Mutating a minibinder against a Zobellviridae tail fiber protein

The target is a tail fiber protein from an unclassified member of the Zobellviridae: MADLNHSTLTDDKLHQPKGASTASLNQVLTSNGDGTTRFADLPEELFTVLDDISSESVVSQTLDTAGTELQVAFGAAATSPNGSVSIATDGTITFLEDGVYYVNVRALAGRSVSTSTSTLGFSGRANGTQVGSTVPITLDNAADGFNISVADTSVVEVTAGTTYSYHMRLFDDGGGDNGIFFVDYATAGWNNTPSARISIRKIGLA

The starting binder: MSLLQRVRRQLKRIVRQFLRYLKEAGFYKEYRRLERIFRKFDRNDDDDFDIDEVIELQDNLQQTYLVVKEKIR

Here is the predicted structure of the unmutated complex.
């Protein structure tokens, strides 16, 4: 056997640093930088800044009346593993910790049948107030479906309690339906695509 | 300083601290791997927004952390 079985040695016969017999699980020997040593926890606190969540919807949302808007939903409610951000079923994002976040949103804007071109806008809101530019959307006339992917990518600094949400407004309905559509490719033997998805990553401290 | 510049500075500080830990704790394979990635990041000294570089370093930092955490389990 190439290794010693350390479990069979008494503490006084091990080549251990001082304090090893009282060290807790997950501690490692570390240097103090001055020629002395100590046992310390793995520096888990270094990673408390990192967190992420992603969510996606498989439910279509319709937008039928010009001058109205919808709030984009991203699926079931979820909270990130480290608790820095949550997403509600209606698509409301709540930032639970101060920080800098990288936010990526995609929605699959579409229509099934129409007689003319439609125009829509897509934008984010912080605490109910639009942030950033309006993403313009033009959907072609469709006889048998039309879809495009729209996206918003941002790096934002927020305070705890800030909410974000994403909205699509219909300016001109183009004589037909519009919305955020789940697209089913199963009959073609391809994976389906979600109607909307979001990923949020905490990347820094405030 | 821009928001992303502040994030980059924070990340550099965190990674330097972790590299010191890896070296002092004797995780030399992990140290060399992460240090190579960090050196590439640190040498690319442009102040433009480059979120992909930040994400790459963060992912490698986290991956290295998980490897080390498993080794001390």
């Amino acid at each position: 056997m190439a290794d010693l079985n350390h479990s069979t040695l008494t503490d006084d016969k091990l080549h251990q640093p001082k304090g090893a017999s009282t060290a807790s699980l997950n501690q490692v020997l570390t240097s103090n930088g001055d020629g002395t040593t100590r046992f310390a926890d793995l520096p888990e606190e270094l990673f408390t800044v990192l967190d992420d969540i992603s969510s996606e919807s498989v439910v279509s949302q319709t937008l039928d009346t010009a001058g109205t808007e919808l709030q984009v939903a991203f699926g079931a409610a979820a909270t990130s593993p480290n608790g820095s951000v949550s997403i509600a079923t209606d698509g409301t994002i709540t930032f639970l910790e101060d920080g800098v976040y990288y936010v990526n949103v995609r929605a699959l804007a579409g229509r099934s049948v129409s007689t003319s071109t439609s125009t829509l806008g897509f934008s984010g809101r912080a605490n109910g107030t639009q942030v950033g530019s309006t993403v313009p959307i033009t959907l072609d006339n469709a006889a048998d479906g039309f879809n495009i992917s729209v996206a918003d990518t941002s790096v934002v600094e927020v305070t705890a309690g800030t909410t974000y949400s994403y909205h699509m407004r219909l300016f001109d309905d183009g004589g037909g339906d519009n919305g955020i559509f789940f697209v089913d490719y199963a009959t073609a033997g391809w994976n389906n695509t979600p109607s909307a998805r979001i990923s949020i990553r905490k990347i820094g401290l405030a | 300083m821009s928001l992303l510049q502040r994030v980059r500075r924070q990340l550099k500080r965190i990674v330097r601290q972790f590299l010191r830990y890896l070296k002092e704790a004797g995780f030399y394979k992990e140290y060399r791997r992460l240090e190579r990635i960090f050196r590439k990041f640190d040498r690319n000294d442009d102040d433009d927004f480059d979120i992909d570089e930040v994400i790459e370093l963060q992912d490698n930092l986290q991956q290295t952390y998980l490897v080390v955490k498993e080794k001390i389990r």

All structures here are generated by a model, and the effects on binding are predicted from them, not measured.

1. Four binder mutations come together: L to R at position 3, I to V at 14, Q to N at 17 and F to Y at 18. The modelled interface deteriorates sharply. The binder shifts, R3 loses target V100, N17 no longer reaches target L46, and Y18 trades target P43, L46 and F47 for L42. Poorer coverage of these nonpolar residues probably contributes. The starting sequence remains the working design.

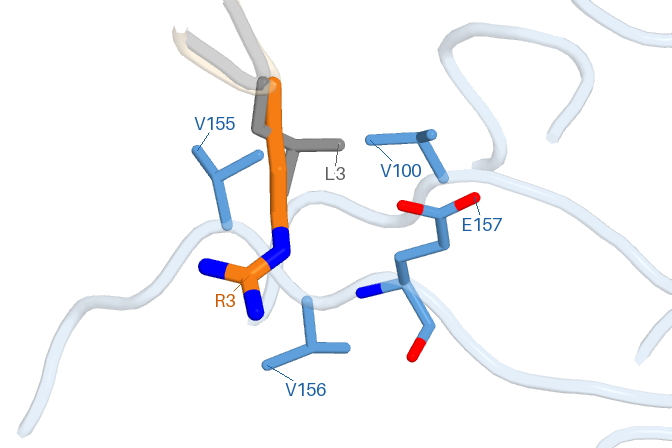
L to R at binder position 3, with the old side chain overlaid in gray, the new one in orange, and target V100, V155, V156 and E157 in blue. The close-ups each come from a single predicted structure, whose polar contacts are dashed; a bond that most other predictions lack is treated as absent in the text.

2. Changing L to Y at position 3, Q to L at 10, Q to F at 17 and Q to Y at 58 gives a large predicted loss. The variant has no reliable placement, so its contacts are unknown. Binder Q10 and Q58 originally hydrogen-bond to the target backbone at L205 and I203, respectively, and removing their amides may matter.

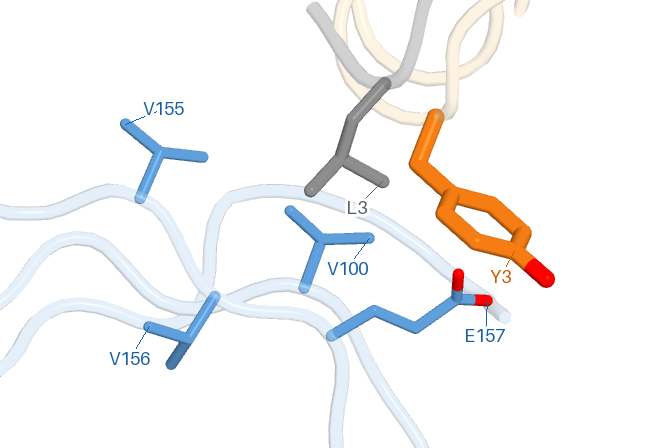
L to Y at binder position 3, overlaid on the earlier pose beside target V100, V155 and E157.

3. L to P at position 61, with Y to H at 65, is predicted to diminish binding greatly. Both original residues lie against target F47, and the model cannot place the variant with confidence. Proline lacks the backbone NH that a helix relies on, so it may distort the binder's third helix, though the histidine could also contribute.

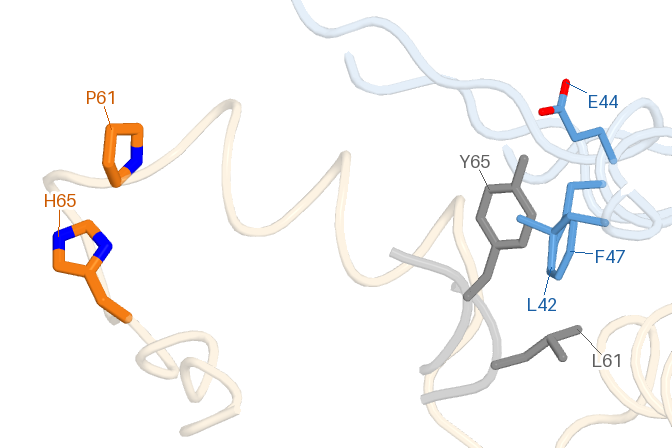
L to P at binder position 61 and Y to H at 65, overlaid near target L42, E44 and F47.

4. With I to L at position 55 and I to M at 72, predicted binding is about unchanged. Binder L55 still rests on target Y102 and R201, adding a hydrogen bond from its backbone to R201. M72 keeps target V28 but loses N26 and L42. These differences may be minor or may cancel, and neither mutation is kept.

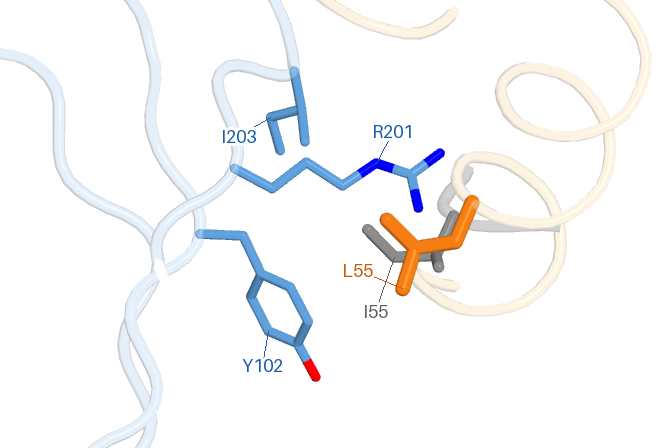
I to L at binder position 55, with target Y102, R201 and I203.

5. This step changes L to V at position 3, Q to K at 10, I to R at 51 and Y to W at 65. A large predicted loss follows, with no dependable bound arrangement to explain it. One possibility is that charged arginine poorly replaces the nonpolar binder I51 against target Y102.

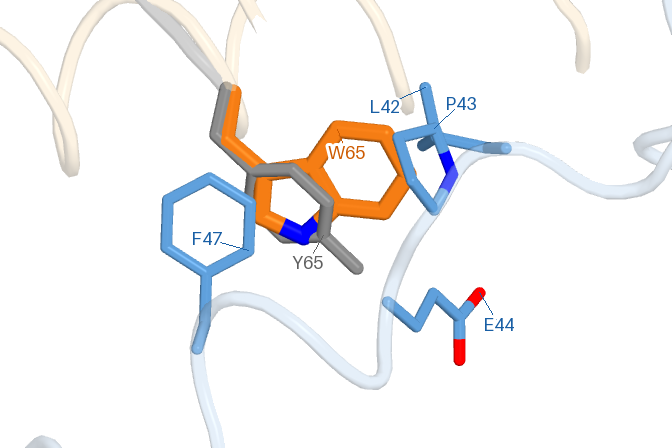
Y to W at binder position 65, superimposed near target L42, P43, E44 and F47.

6. After L to I at position 3, Q to Y at 10, F to W at 49 and I to M at 51, the modelled interface deteriorates. Binder I3 retains only target V100, and Y10 picks up target V49 but loses the backbone hydrogen bond at L205. M51 extends to target I203, while binder loop position 49 makes no lasting contact either way. The added packing apparently fails to repay what is lost.

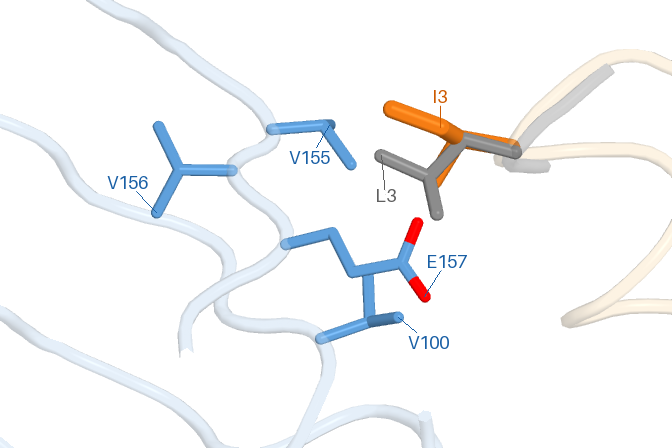
L to I at binder position 3, with target V100, V155, V156 and E157.

7. Combining L to W at position 3, Q to M at 10, I to L at 14 and Y to V at 21 is predicted to diminish binding severely. No trustworthy pose emerges. All four lie along the binder's first helix, where valine may be too small to replace the ring that covers target V28, L42 and P43.

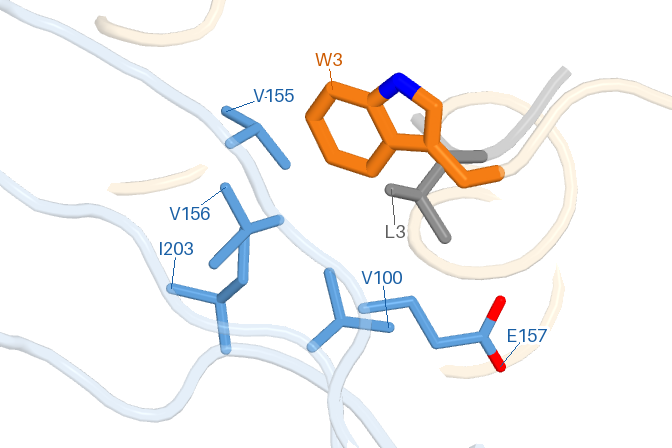
L to W at binder position 3, overlaid beside target V100, V155, E157 and I203.

8. Next come L to K at position 3, F to Y at 49, I to V at 55 and Q to E at 58, for a predicted loss. Binder K3 hydrogen-bonds to the backbone of target V155, V55 stays on target Y102 and R201, and binder Y49 remains unengaged. E58 forms a salt bridge with target R201 but loses the bond to the I203 backbone, plausibly because a carboxylate cannot donate a hydrogen bond as glutamine does. Binder I72 also leaves target N26.

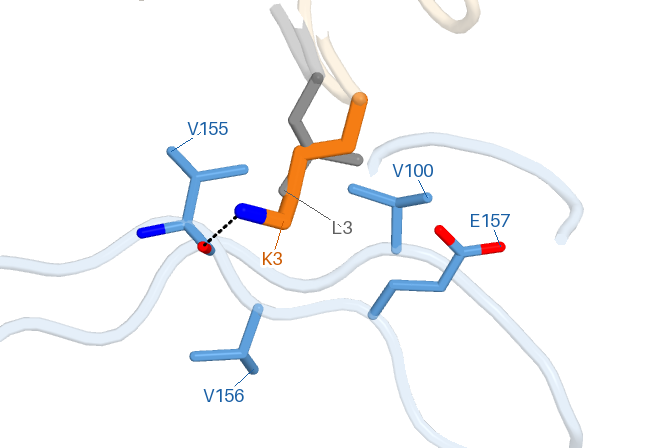
L to K at binder position 3, with target V100, V155, V156 and E157.

9. Q to K at position 58 and Y to F at 65 leave predicted binding about level. In a shifted pose, K58 bonds to the target backbone at V49 and K202, and F65 sits among target L42, L46, F47 and L50. Binder R13 gains a salt bridge to target E45, while binder L3, F18 and Y21 each shed some packing. The exchange seems roughly even, and the working design stays as it is.

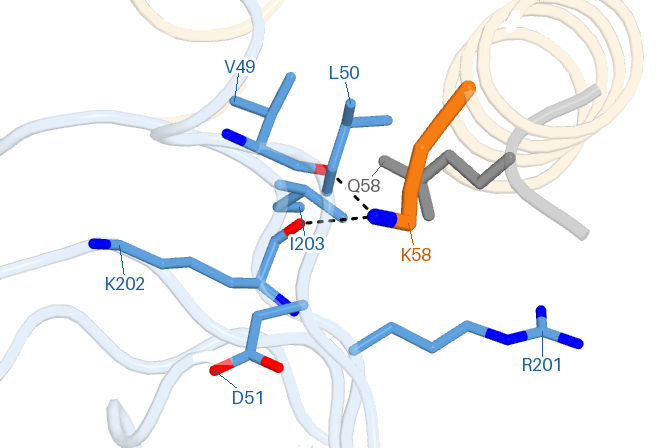
Q to K at binder position 58, with target V49, L50, R201, K202 and I203.

10. Pairing V to T at position 7 with K to F at 69 is predicted to diminish binding. T7 keeps target I203 but loses V100, perhaps because a hydroxyl suits that nonpolar patch poorly. F69 lacks the lysine's contact with target L42. The binder also shifts, gaining contacts with target E45 and V49 but separating its L61 from target F47 and breaking the bond from Q58 to the target backbone.

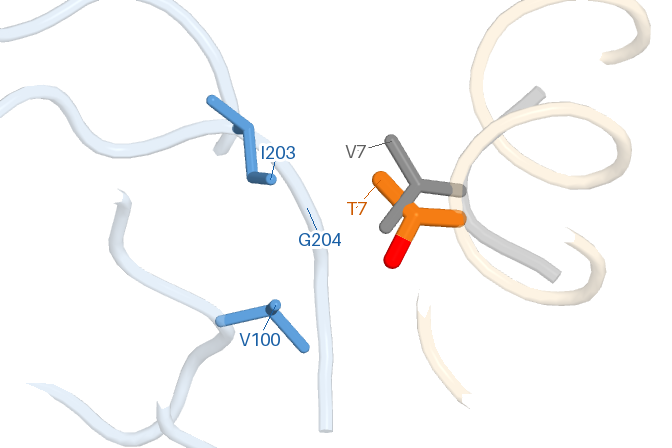
V to T at binder position 7, with target V100, I203 and G204.

11. With L to I at position 3 and R to M at 6, the modelled interface deteriorates. I3 again touches only target V100. Binder R6 forms a salt bridge with target E157, whereas neutral methionine merely grazes the surface. Losing that charge pair is a plausible cause, although the two mutations are not separated.

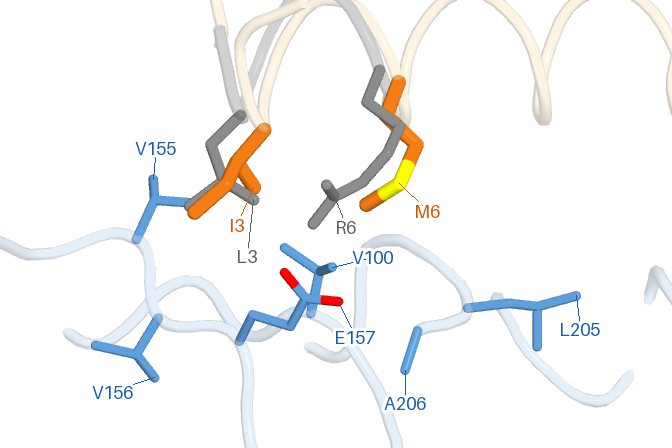
L to I at binder position 3 and R to M at 6, with target V100, V155, E157 and L205.

12. The mutations are I to M at position 14, Y to F at 21, I to L at 55 and Q to K at 62. Together they are predicted to boost binding. Where binder Q62 only brushes target F47, K62 forms a salt bridge with target D52. The longer M14 spans target L46 and V49, while F21 and L55 preserve their predecessors' packing. Binder E24 gains a salt bridge to target R38 and a backbone-to-backbone hydrogen bond with target S31, though Q58 loses its bond to target R201. The new charge pairs and wider nonpolar coverage probably help. All four mutations enter the working design.

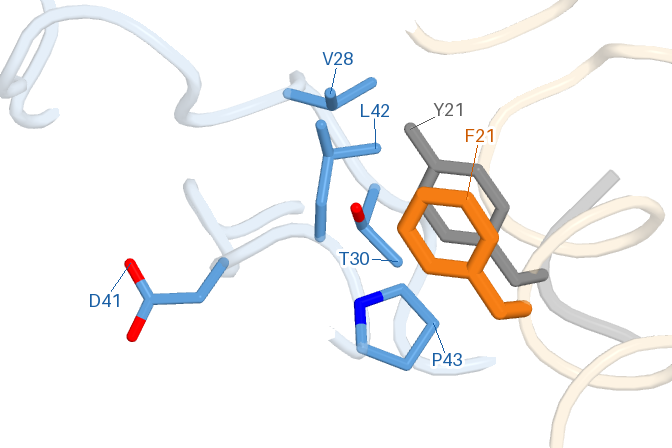
Y to F at binder position 21, with target V28, T30, L42 and P43.

13. On this background, L to K at position 4, R to A at 6, E to L at 24 and L to V at 55 bring a large predicted loss. K4 leaves target V155, and V55 loses target Y102. A6 and L24 cannot make the salt bridges to target E157 and R38, although the backbone bond to target S31 survives. The damage is probably shared between lost packing and lost charge pairs.

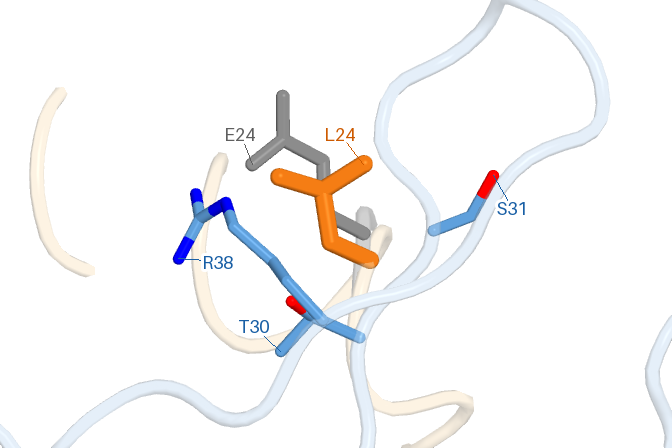
E to L at binder position 24, with target T30, S31 and R38.

14. This step tries F to W at position 18, I to V at 51, L to H at 55 and K to Q at 62, and the modelled interface deteriorates. W18 gives up target L46 for L42 and a hydrogen bond to the P43 backbone. V51 and H55 both stay on target Y102. Q62 rests on target L50 but lacks the bridge to D52, which fits a useful role for the lysine without proving it.

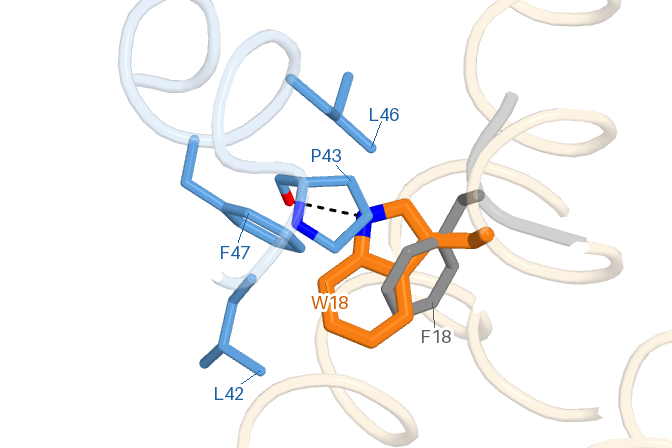
F to W at binder position 18, with target L42, P43, L46 and F47.

15. L to M at position 55, alongside Q to A at 58, is predicted to diminish binding substantially. M55 keeps target Y102 and R201 and adds I203. Alanine, however, loses the glutamine's packing against target L50 and I203 and its hydrogen bond to the I203 backbone. That makes the shortened side chain at binder position 58 the likelier cause.

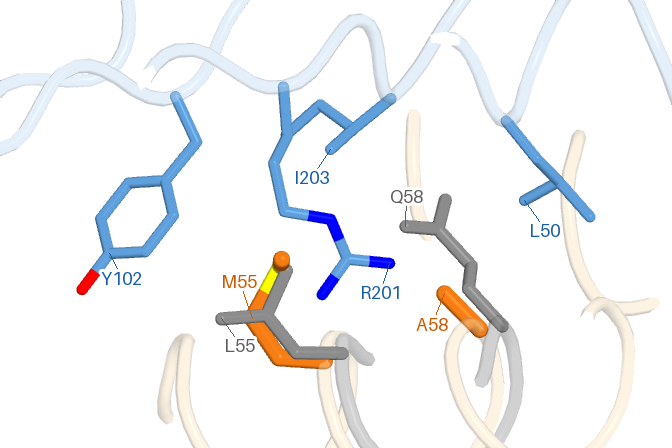
L to M at binder position 55 and Q to A at 58, with target L50, Y102, R201 and I203.

16. Changing L to I at position 3 and Y to R at 65 yields a predicted gain, and both are kept. R65 replaces the tyrosine's hydrogen bond to target E44 with a salt bridge while still lying against target F47. Binder K62 adds packing on target L50, though it also nears the like charge of target R201. I3 contacts only target V100, as it does in the losses of steps 6 and 11, so arginine seems the likelier contributor, but neither mutation is tested alone.

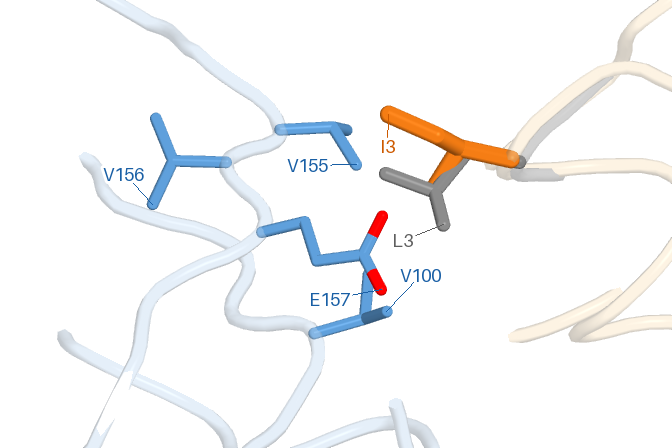
L to I at binder position 3, beside target V100, V155, V156 and E157.

The best design overall carries the mutations from steps 12 and 16, and its modelled interface is confident and improves on the start: MSILQRVRRQLKRMVRQFLRFLKEAGFYKEYRRLERIFRKFDRNDDDDFDIDEVLELQDNLKQTRLVVKEKIR

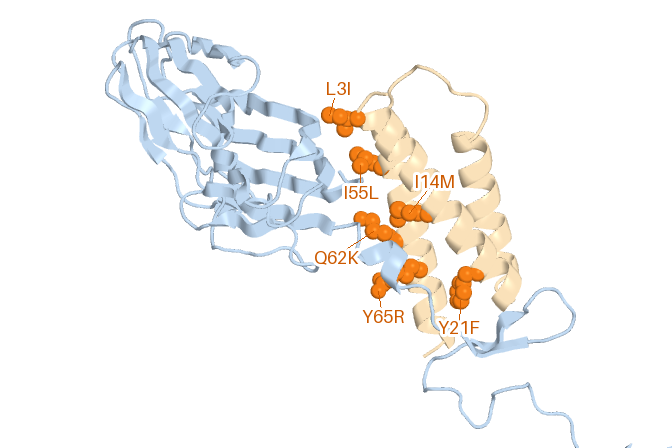
The whole final complex, with the target pale blue, the binder pale orange and side chains that differ from the start as orange spheres.

For this target, the predictions favor two binder helices that cover its nonpolar surface. On the first, that means aliphatic side chains at positions 3, 4 and 7 for target V100, V155 and I203, a flexible nonpolar one at 14, and aromatic rings at 18 and 21 for the target stretch from L42 to F47. On the third, it means nonpolar residues at 51 and 55 against target Y102, and at 61 against target F47.

Around that packing, the predictions favor matched charges: binder R6, E24, D59, K62 and R65 opposite target E157, R38, R201, D52 and E44, respectively. Binder positions 10 and 58 suit side chains that can hydrogen-bond to the target backbone. Glutamine serves at both, and lysine at 58 is tolerated alongside F65.

The changes to avoid appear to be removing those charge pairs, shrinking position 58 to alanine, adding polarity at 4 or 7, and putting proline in the third helix. Because every step changes several residues, each of these preferences remains an inference.